A binder at this site on ADP-ribose pyrophosphatase from Hyphomicrobiales faces a mixed chemical problem. Leucine and aromatic side chains on the target's strands lie near arginines, small polar residues and exposed backbone. Covering nonpolar surface is generally favorable, but any polar group that loses its water needs a new partner.

Target sequence: MASSSPTAASSGILQRGDRFLLVLRRNPPSADMYAFPGGRAEAGETPDQTALREFEEETGIRASNPRLFSTYDLKTHAVDGSVASHFLLSVFRVEADIDAVAIAADDAADLGWYTLEEIRRLPTPQSVLECAERVAVDKE

The starting design, a 78-residue minibinder: QNSLSVEAIFFIYFYYFYDGGYYSYGFDEEEVERILSEAKSEEELEEVMRELIEEYLNDSQAMARLYRLWKRYRARLQ

A model of the two together, with the target as the first chain:
């Protein structure tokens, strides 16, 4: 009856010094894209729970202290004005132990630590560059 | 921002939401190409593609085909 909840995904920004952890996908159509670790929510998860679970699944790192940083909506409407499709990406900053080691999951082609300068030269979603630039100017 | 570029829409969709999907039985690629070929500028192409994305956002295979076509037609405008 009522409009359904959005299809949700979350991602996590982990920064160490001047570097950000990004994941390269293995399979088309995203095989050439670097982005923050993340993926779709499971039933009953809040966005921060999704961010932490997907982060560990893709990187092997148990992250903590998620803080909502940005959201991105993909929304369409039916002829009668009701919401037809709604996808919601929630982006969190996360923390991890300084000595945690990232290990790519089976479905990732690679992962790595990139400076903002390197990210500007990578094929990344616009949201990744936007978030990285905003984080880099943050005094914290 | 409040309005995402077509490129941003495709990247977010494919990186975070794409599920592999099944065949798209309702996608008429020739008709879509006819529509896209009428765009004379990147702005017109963006407008037309936003409409197509709205039609097909719930169909992962159609979205994959739209992404491939968008890259081709954008390159043609260079």
């Amino acid at each position: 009856m009522a409009s359904s909840s959005p299809t949700a995904a979350s991602s996590g920004i982990l920064q160490r010094g001047d570097r950000f952890l990004l994941v390269l996908r293995r399979n088309p159509p995203s095989a050439d894209m670097y982005a923050f670790p993340g993926g779709r929510a499971e039933a009953g998860e809040t966005p921060d729970q999704t961010a932490l679970r997907e982060f560990e699944e893709e990187t092997g790192i148990r992250a903590s202290n998620p803080r909502l940083f940005s959201t991105y909506d993909l929304k369409t409407h039916a002829v009668d004005g009701s919401v037809a499709s709604h996808f919601l990406l929630s982006v969190f900053r996360v923390e991890a132990d300084i000595d945690a080691v990232a290990i790519a999951a089976d479905d990732a082609a690679d992962l790595g630590w990139y400076t903002l300068e390197e990210i500007r030269r990578l094929p990344t979603p616009q949201s990744v560059l936007e978030c990285a630039e905003r984080v880099a100017v943050d005094k914290e | 921002q409040n309005s995402l570029s077509v490129e941003a829409i495709f990247f977010i969709y494919f990186y975070y939401f794409y599920d592999g999907g099944y065949y798209s039985y309702g996608f008429d690629e020739e008709e879509v190409e006819r529509i896209l070929s009428e765009a004379k500028s990147e702005e017109e192409l963006e407008e037309v593609m936003r409409e197509l994305i709205e039609e097909y956002l719930n169909d992962s295979q159609a979205m994959a085909r739209l992404y491939r076509l968008w890259k081709r037609y954008r390159a043609r405008l260079q």

All structures and binding effects described here are computed predictions, and none has been measured. Every mutation is in the binder, and each variant is made from the running best and compared with it.

## Variant 1: S3D

Ser3, in the binder's opening loop, has no stable contact with the target. Replacing it with aspartate is predicted to be harmless. Asp3 finds no partner either, which probably explains the indifference, and the starting design remains the running best.

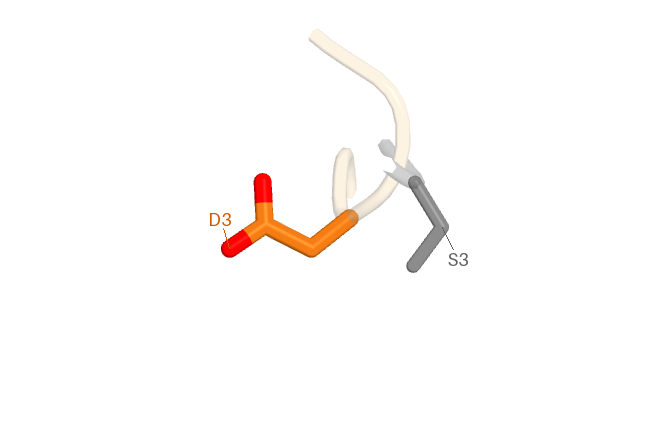
S3D, with the old side chain gray and the new one orange; target residues, blue in close-ups, are too distant to appear here. Dashes in these pictures mark polar contacts in a single prediction; only those that persist from model to model count as bonds in the text.

## Variant 2: S3D/A8E/E54A

S3D returns with two companions. Ala8, in helix 1, only grazes target Gln126, while Glu54, in helix 3, rests against target Thr76. The variant ranks higher and becomes the running best.

Glu8 lies against target Pro125, Gln126 and Ser127, hydrogen bonding to the backbone of the latter two and to the Ser127 side chain. Ala54 still touches target Thr76, and Asp3 remains free. A carboxylate suits the exposed amides at the start of a target helix, so Glu8 is a plausible cause, though this variant does not isolate it.

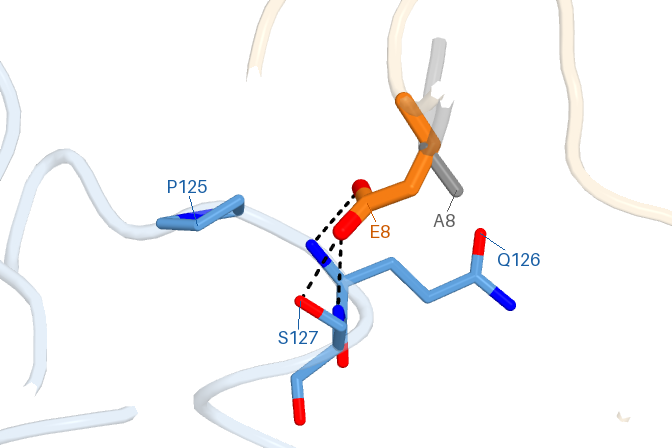
A8E beside target Pro125, Gln126 and Ser127.

## Variant 3: Y15E

Tyr15, in helix 1, contacts target Arg25, Asn27 and Ala35. It hydrogen bonds to the target's Val23 backbone and, through its own backbone, to Arg25. With glutamate here the design is more likely to bind, by the model, and the mutation is carried forward.

Glu15 gives up those hydrogen bonds but stays against target Ala35 and forms a salt bridge with Arg25. The charge pairing may compensate for the missing ring.

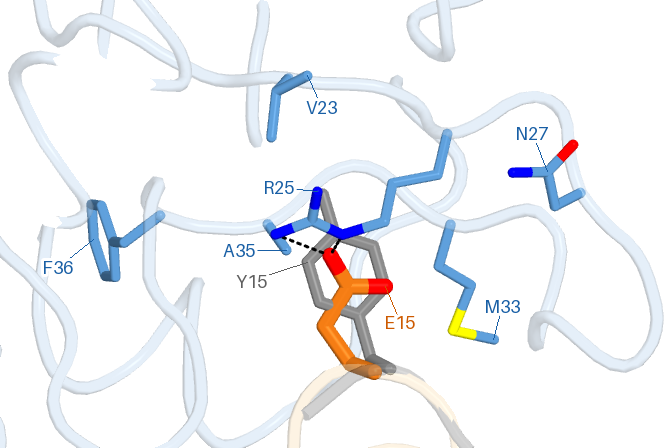
Y15E among target Val23, Arg25, Asn27 and Ala35.

## Variant 4: Y16E

The next binder residue, Tyr16, sits against target Ser11, Gly38 and Leu89 and hydrogen bonds to the Phe36 backbone. Glutamate here is predicted to be very harmful and is not kept.

Glu16 still touches target Leu89, forms a salt bridge with Arg25 and hydrogen bonds to the Gly39 backbone. These polar links apparently cannot replace the ring's packing, and the binder's Glu15 already pairs with that arginine.

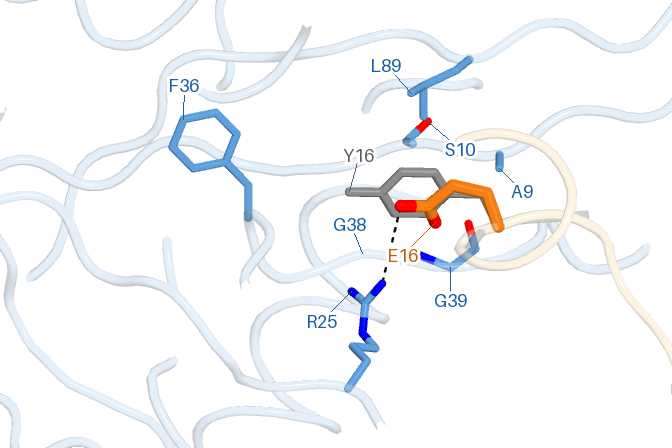
Y16E with target Arg25, Phe36, Gly38, Gly39 and Leu89.

## Variant 5: Y25D

Binder Tyr25 lies in a loop with no lasting hold on the target. The variant ranks about level, leaving the running best unchanged. Asp25 is equally unengaged, so the interface probably never feels the change.

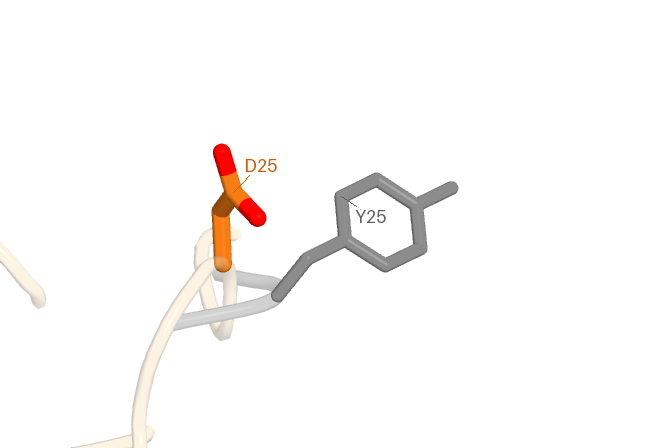
Y25D, with no target residue near enough to draw.

## Variant 6: Y67M

Tyr67, in helix 4, brushes the target loop at Pro29, Ser30 and Ala31. Methionine is predicted to be harmless but is not adopted. Met67 settles against target Pro29, suggesting that this peripheral contact does not require a ring.

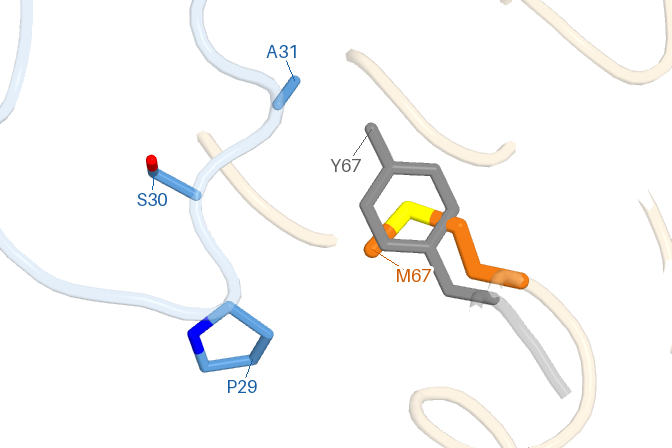
Y67M near target Pro29, Ser30 and Ala31.

## Variant 7: E8Q/Y16Q/F17L

In helix 1, Glu8 bonds to target Gln126 and Ser127, and Tyr16 meets target Ser11, Gly38 and Leu89. Phe17 covers target Thr7, Ala8, Ala9, Phe87, Leu88 and Leu89, while its backbone hydrogen bonds to target Arg40. The variant ranks far lower and is dropped.

The model cannot place this binder reliably, so no new contacts can be read. Removing a charge and two rings plausibly costs too much, but the blame cannot be apportioned.

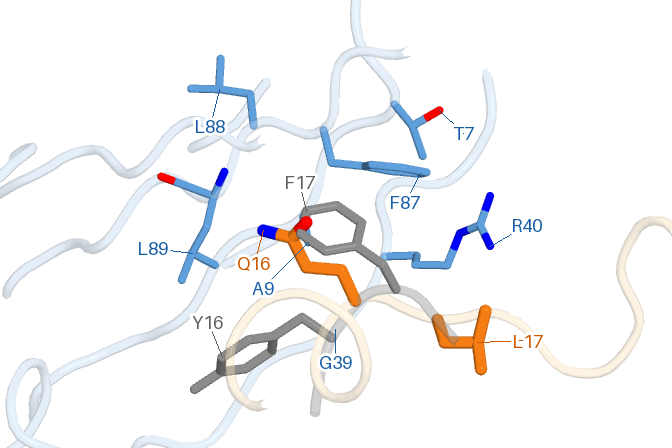
F17L and Y16Q superposed on the earlier complex, with target Thr7, Ala9, Arg40, Phe87 and Leu89.

## Variant 8: I12Q/E15D/Y18F

Ile12, in helix 1, nestles against target Tyr72, Leu74 and Leu89. Glu15 pairs with target Arg25, and Tyr18, just past the helix, touches target Pro29. This combination is much less likely to bind, by the model, and is discarded.

No dependable binding geometry emerges. Glutamine may sit poorly on a nonpolar patch, and the shorter aspartate may struggle to reach the arginine, but neither effect is separated from the loss of Tyr18's hydroxyl.

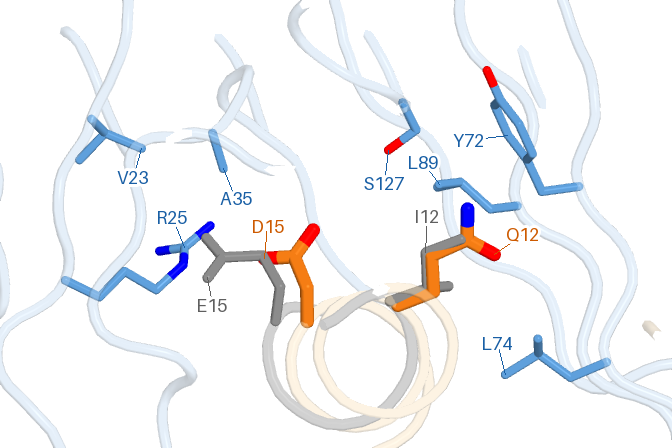
I12Q and E15D superposed on the earlier complex, with target Arg25, Tyr72, Leu74 and Leu89.

## Variant 9: Y73A

Binder Tyr73, in helix 4, makes no persistent target contact. Trimming it to alanine is predicted to be harmless, and the running best stands. Ala73 also stays clear of the target, consistent with a position outside the interface.

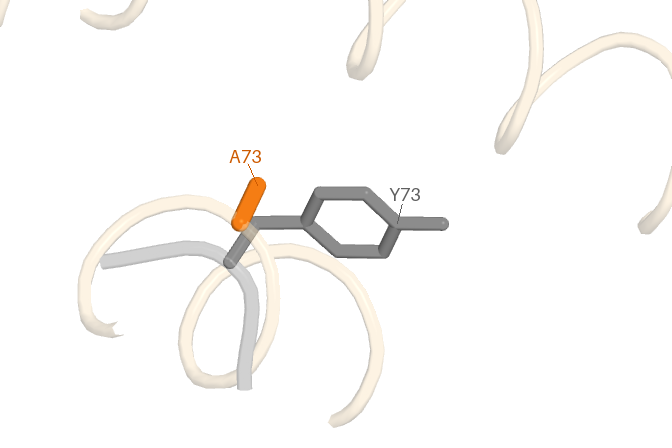
Y73A, with no target residue in drawing range.

## Variant 10: F17W

Phe17 spans two target strands, Thr7 to Ala9 and Phe87 to Leu89. Enlarging it to tryptophan is predicted to be very harmful, so phenylalanine stays.

Trp17 touches the same residues and also leans on target Arg40, but the backbone hydrogen bond to that arginine disappears. Binder Phe11 also shifts off target Ala35 and Val128 toward Met33. The larger ring may disturb the seating of helix 1.

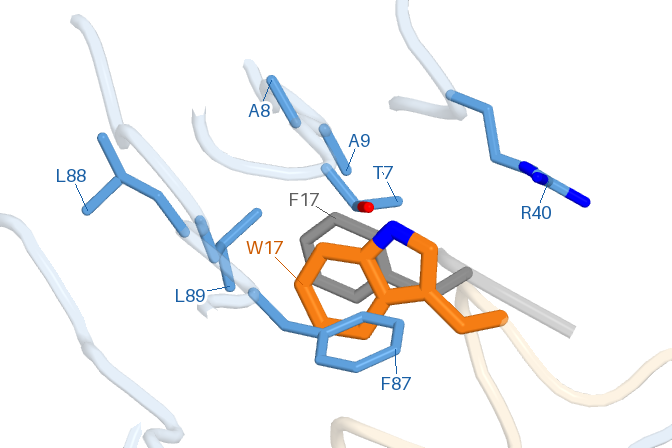
F17W against target Thr7, Ala9, Arg40, Phe87 and Leu89.

## Variant 11: E8R/D19M/Y67F

Glu8 hydrogen bonds to target Gln126 and Ser127, the loop residue Asp19 skims target Arg40, and Tyr67 lightly meets target Pro29 to Ala31. The variant ranks far lower and is set aside.

The binder docks differently, with Arg8 and Met19 unengaged and Phe67 against target Tyr34, Leu122 and Pro123. Charge reversal at position 8 is a reasonable suspect, since arginine cannot accept glutamate's hydrogen bonds, but the other mutations may contribute.

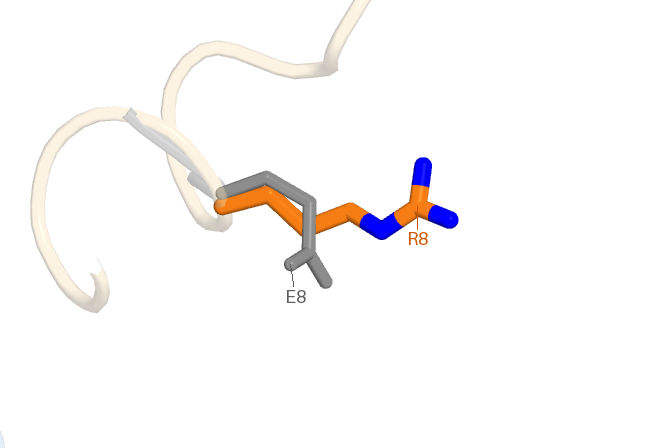
E8R with the two binders superposed and no target residue close enough to show.

## Variant 12: A54E

Ala54 touches target Thr76, and this mutation restores the original glutamate. The design is about as likely to bind as before, by the model, so alanine remains.

Glu54 keeps the contact and adds a hydrogen bond to the target's His77 backbone, without evident benefit. Since S3D alone is also neutral, A8E becomes the likeliest source of the gain in variant 2.

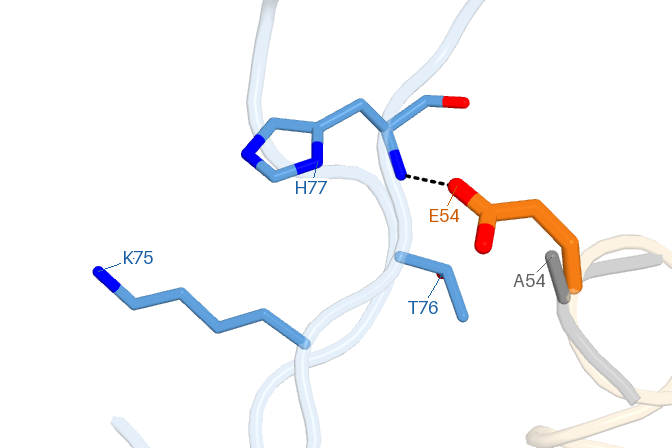
A54E beside target Lys75, Thr76 and His77.

## Variant 13: E8R/A54Q/L57Y

Glu8 engages target Pro125 to Ser127. In helix 3, Ala54 meets target Thr76, and Leu57 lies across target Leu74, Lys75, Thr76 and Phe87. Together the mutations are predicted to be very harmful, and none is kept.

Arg8 forms a salt bridge with target Glu130 and touches Tyr72 and Ser127, but the glutamate's hydrogen bonds are gone. Gln54 bonds to the target backbone at Lys75 and His77, and Tyr57 retains leucine's partners. The loss at position 8 may outweigh these additions, although it is again not isolated.

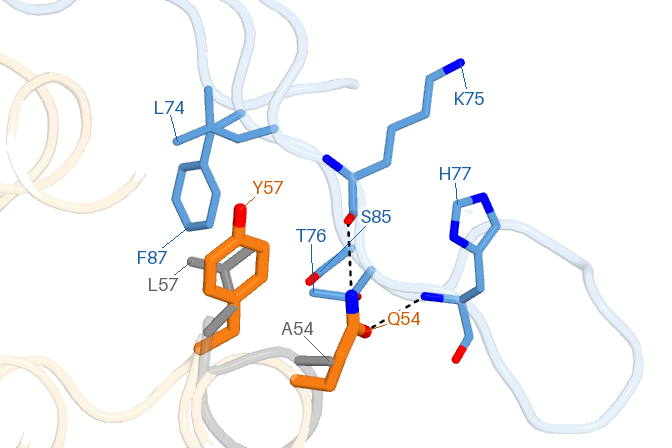
L57Y and A54Q along target Leu74 to His77 and Phe87.

## Variant 14: F11V

Phe11, in helix 1, fits against target Ala35, Pro125 and Val128. The valine variant ranks lower and is not retained. Val11 touches target Met33 and Pro125 but misses Ala35 and Val128, probably because it is too short to span this nonpolar patch.

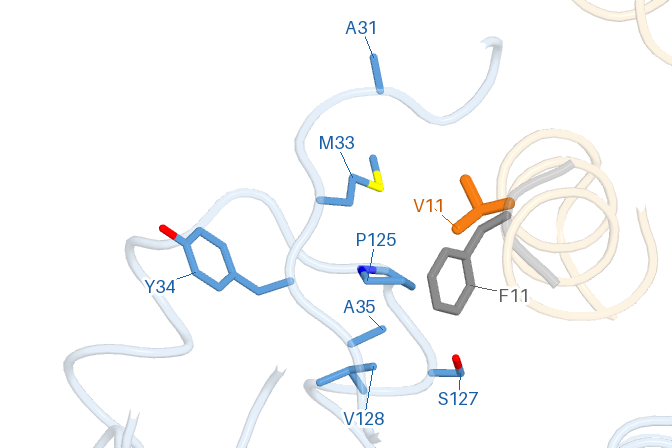
F11V among target Met33, Ala35, Pro125 and Val128.

## Variant 15: Y13R

Tyr13, also in helix 1, leans on target Phe87. With arginine the design is far less likely to bind, by the model, and tyrosine stays. The binder adopts another placement in which Arg13 has no stable partner. The aromatic pairing may help orient the helix, though this contact alone hardly explains so large a drop.

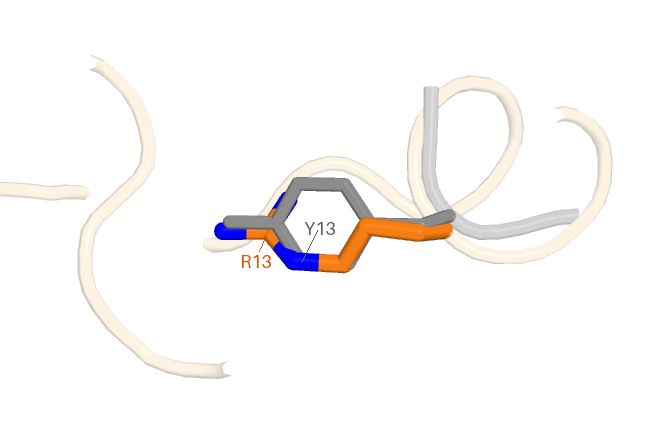
Y13R with the two binders overlaid and no target residue near enough to appear.

## Variant 16: N2P/E15Y/Y67H

Asn2, in the opening loop, grazes target Tyr72, Glu15 pairs with target Arg25, and Tyr67 skirts target Pro29 to Ala31. The variant ranks about the same, and the running best is unchanged.

Pro2 and His67 have no steady partners, while Tyr15 regains its hydrogen bonds to target Val23 and Arg25. Given variant 3, a loss might be expected. The other mutations, or a new backbone hydrogen bond between binder Ala54 and target His77, may offset it; either way, the salt bridge appears dispensable here.

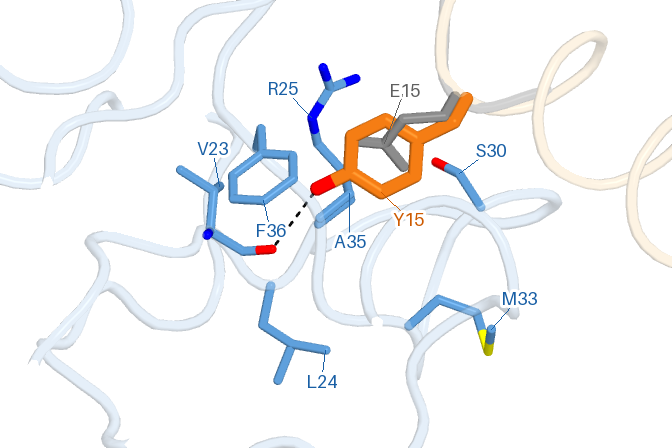
E15Y with target Val23, Arg25 and Ala35.

## Variant 17: Y16R

Tyr16 fills the space by target Ser11, Gly38 and Leu89 and bonds to the Phe36 backbone. Arginine is predicted to be very harmful and is not adopted. The binder sits differently, leaving Arg16 without lasting contact. Since both charges fare badly, the position probably depends on tyrosine's shape and neutral hydrogen-bonding tip.

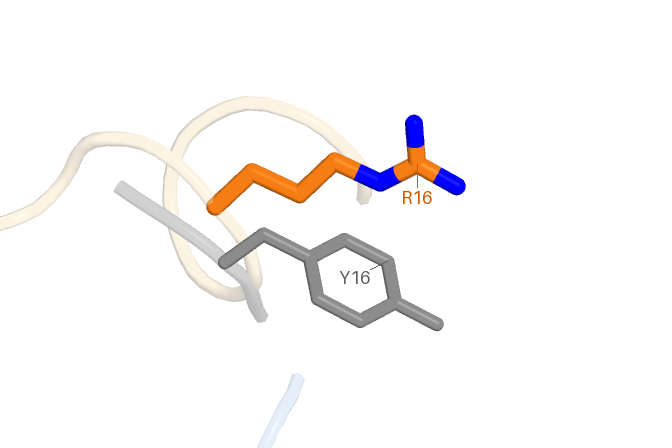
Y16R with the two binders superposed and no target residue within drawing distance.

## Variant 18: I9F

Ile9, in helix 1, rests on target Leu74. Phenylalanine is predicted to be helpful and joins the running best.

Phe9 keeps the same partner, but its surroundings adjust. Binder Leu4 moves from target Tyr72 to Leu74, Asp3 hydrogen bonds to target His77, and Phe11 regains target Met33, while binder Leu57 leaves target Leu74 and Thr76. The broader ring may cover the leucine better, or the benefit may come from this repacking.

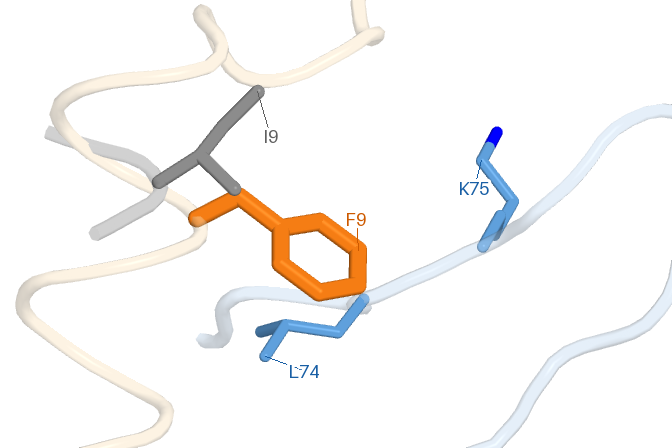
I9F beside target Leu74 and Lys75.

## The resulting design

The overall best carries S3D/A8E/I9F/Y15E/E54A and ranks far higher than the start, with a confidently predicted interface.

Its sequence: QNDLSVEEFFFIYFEYFYDGGYYSYGFDEEEVERILSEAKSEEELEEVMRELIAEYLNDSQAMARLYRLWKRYRARLQ

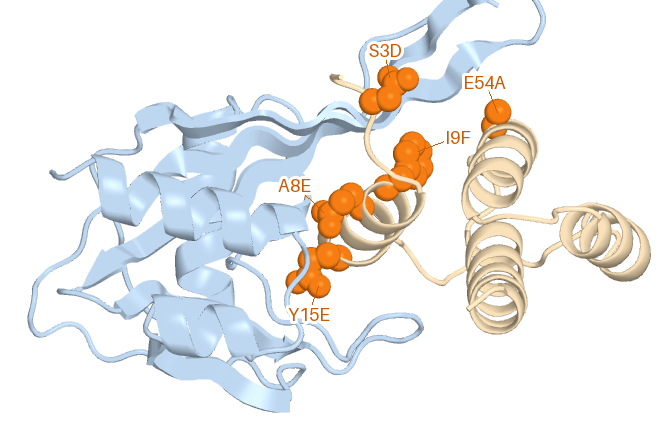
The final complex, with the target pale blue, the binder pale orange and side chains that differ from the start as orange spheres.

## What this target wants

The predictions favor an interface carried by binder helix 1, with closely fitted nonpolar side chains. Phe9 covers target Leu74, Phe11 reaches target Ala35 and Val128, Tyr13 meets target Phe87, Tyr16 combines packing with a bond to the target backbone, and Phe17 bridges two target strands. Ile12 appears to belong to this core, though it is never mutated alone.

Acidic groups are favored in specific places: Glu8 at the start of the target helix bearing Gln126 and Ser127, and, less strictly, Glu15 beside target Arg25. Binder positions 3, 25, 54, 67 and 73 tolerate the single mutations tried.

The predictions argue against shrinking Phe11, enlarging Phe17, putting arginine at position 13 or placing either charge at position 16. Replacing Glu8 also looks risky, although that evidence comes from combined mutations. A new salt bridge is not expected to make up for losing a well-fitted ring such as Tyr16.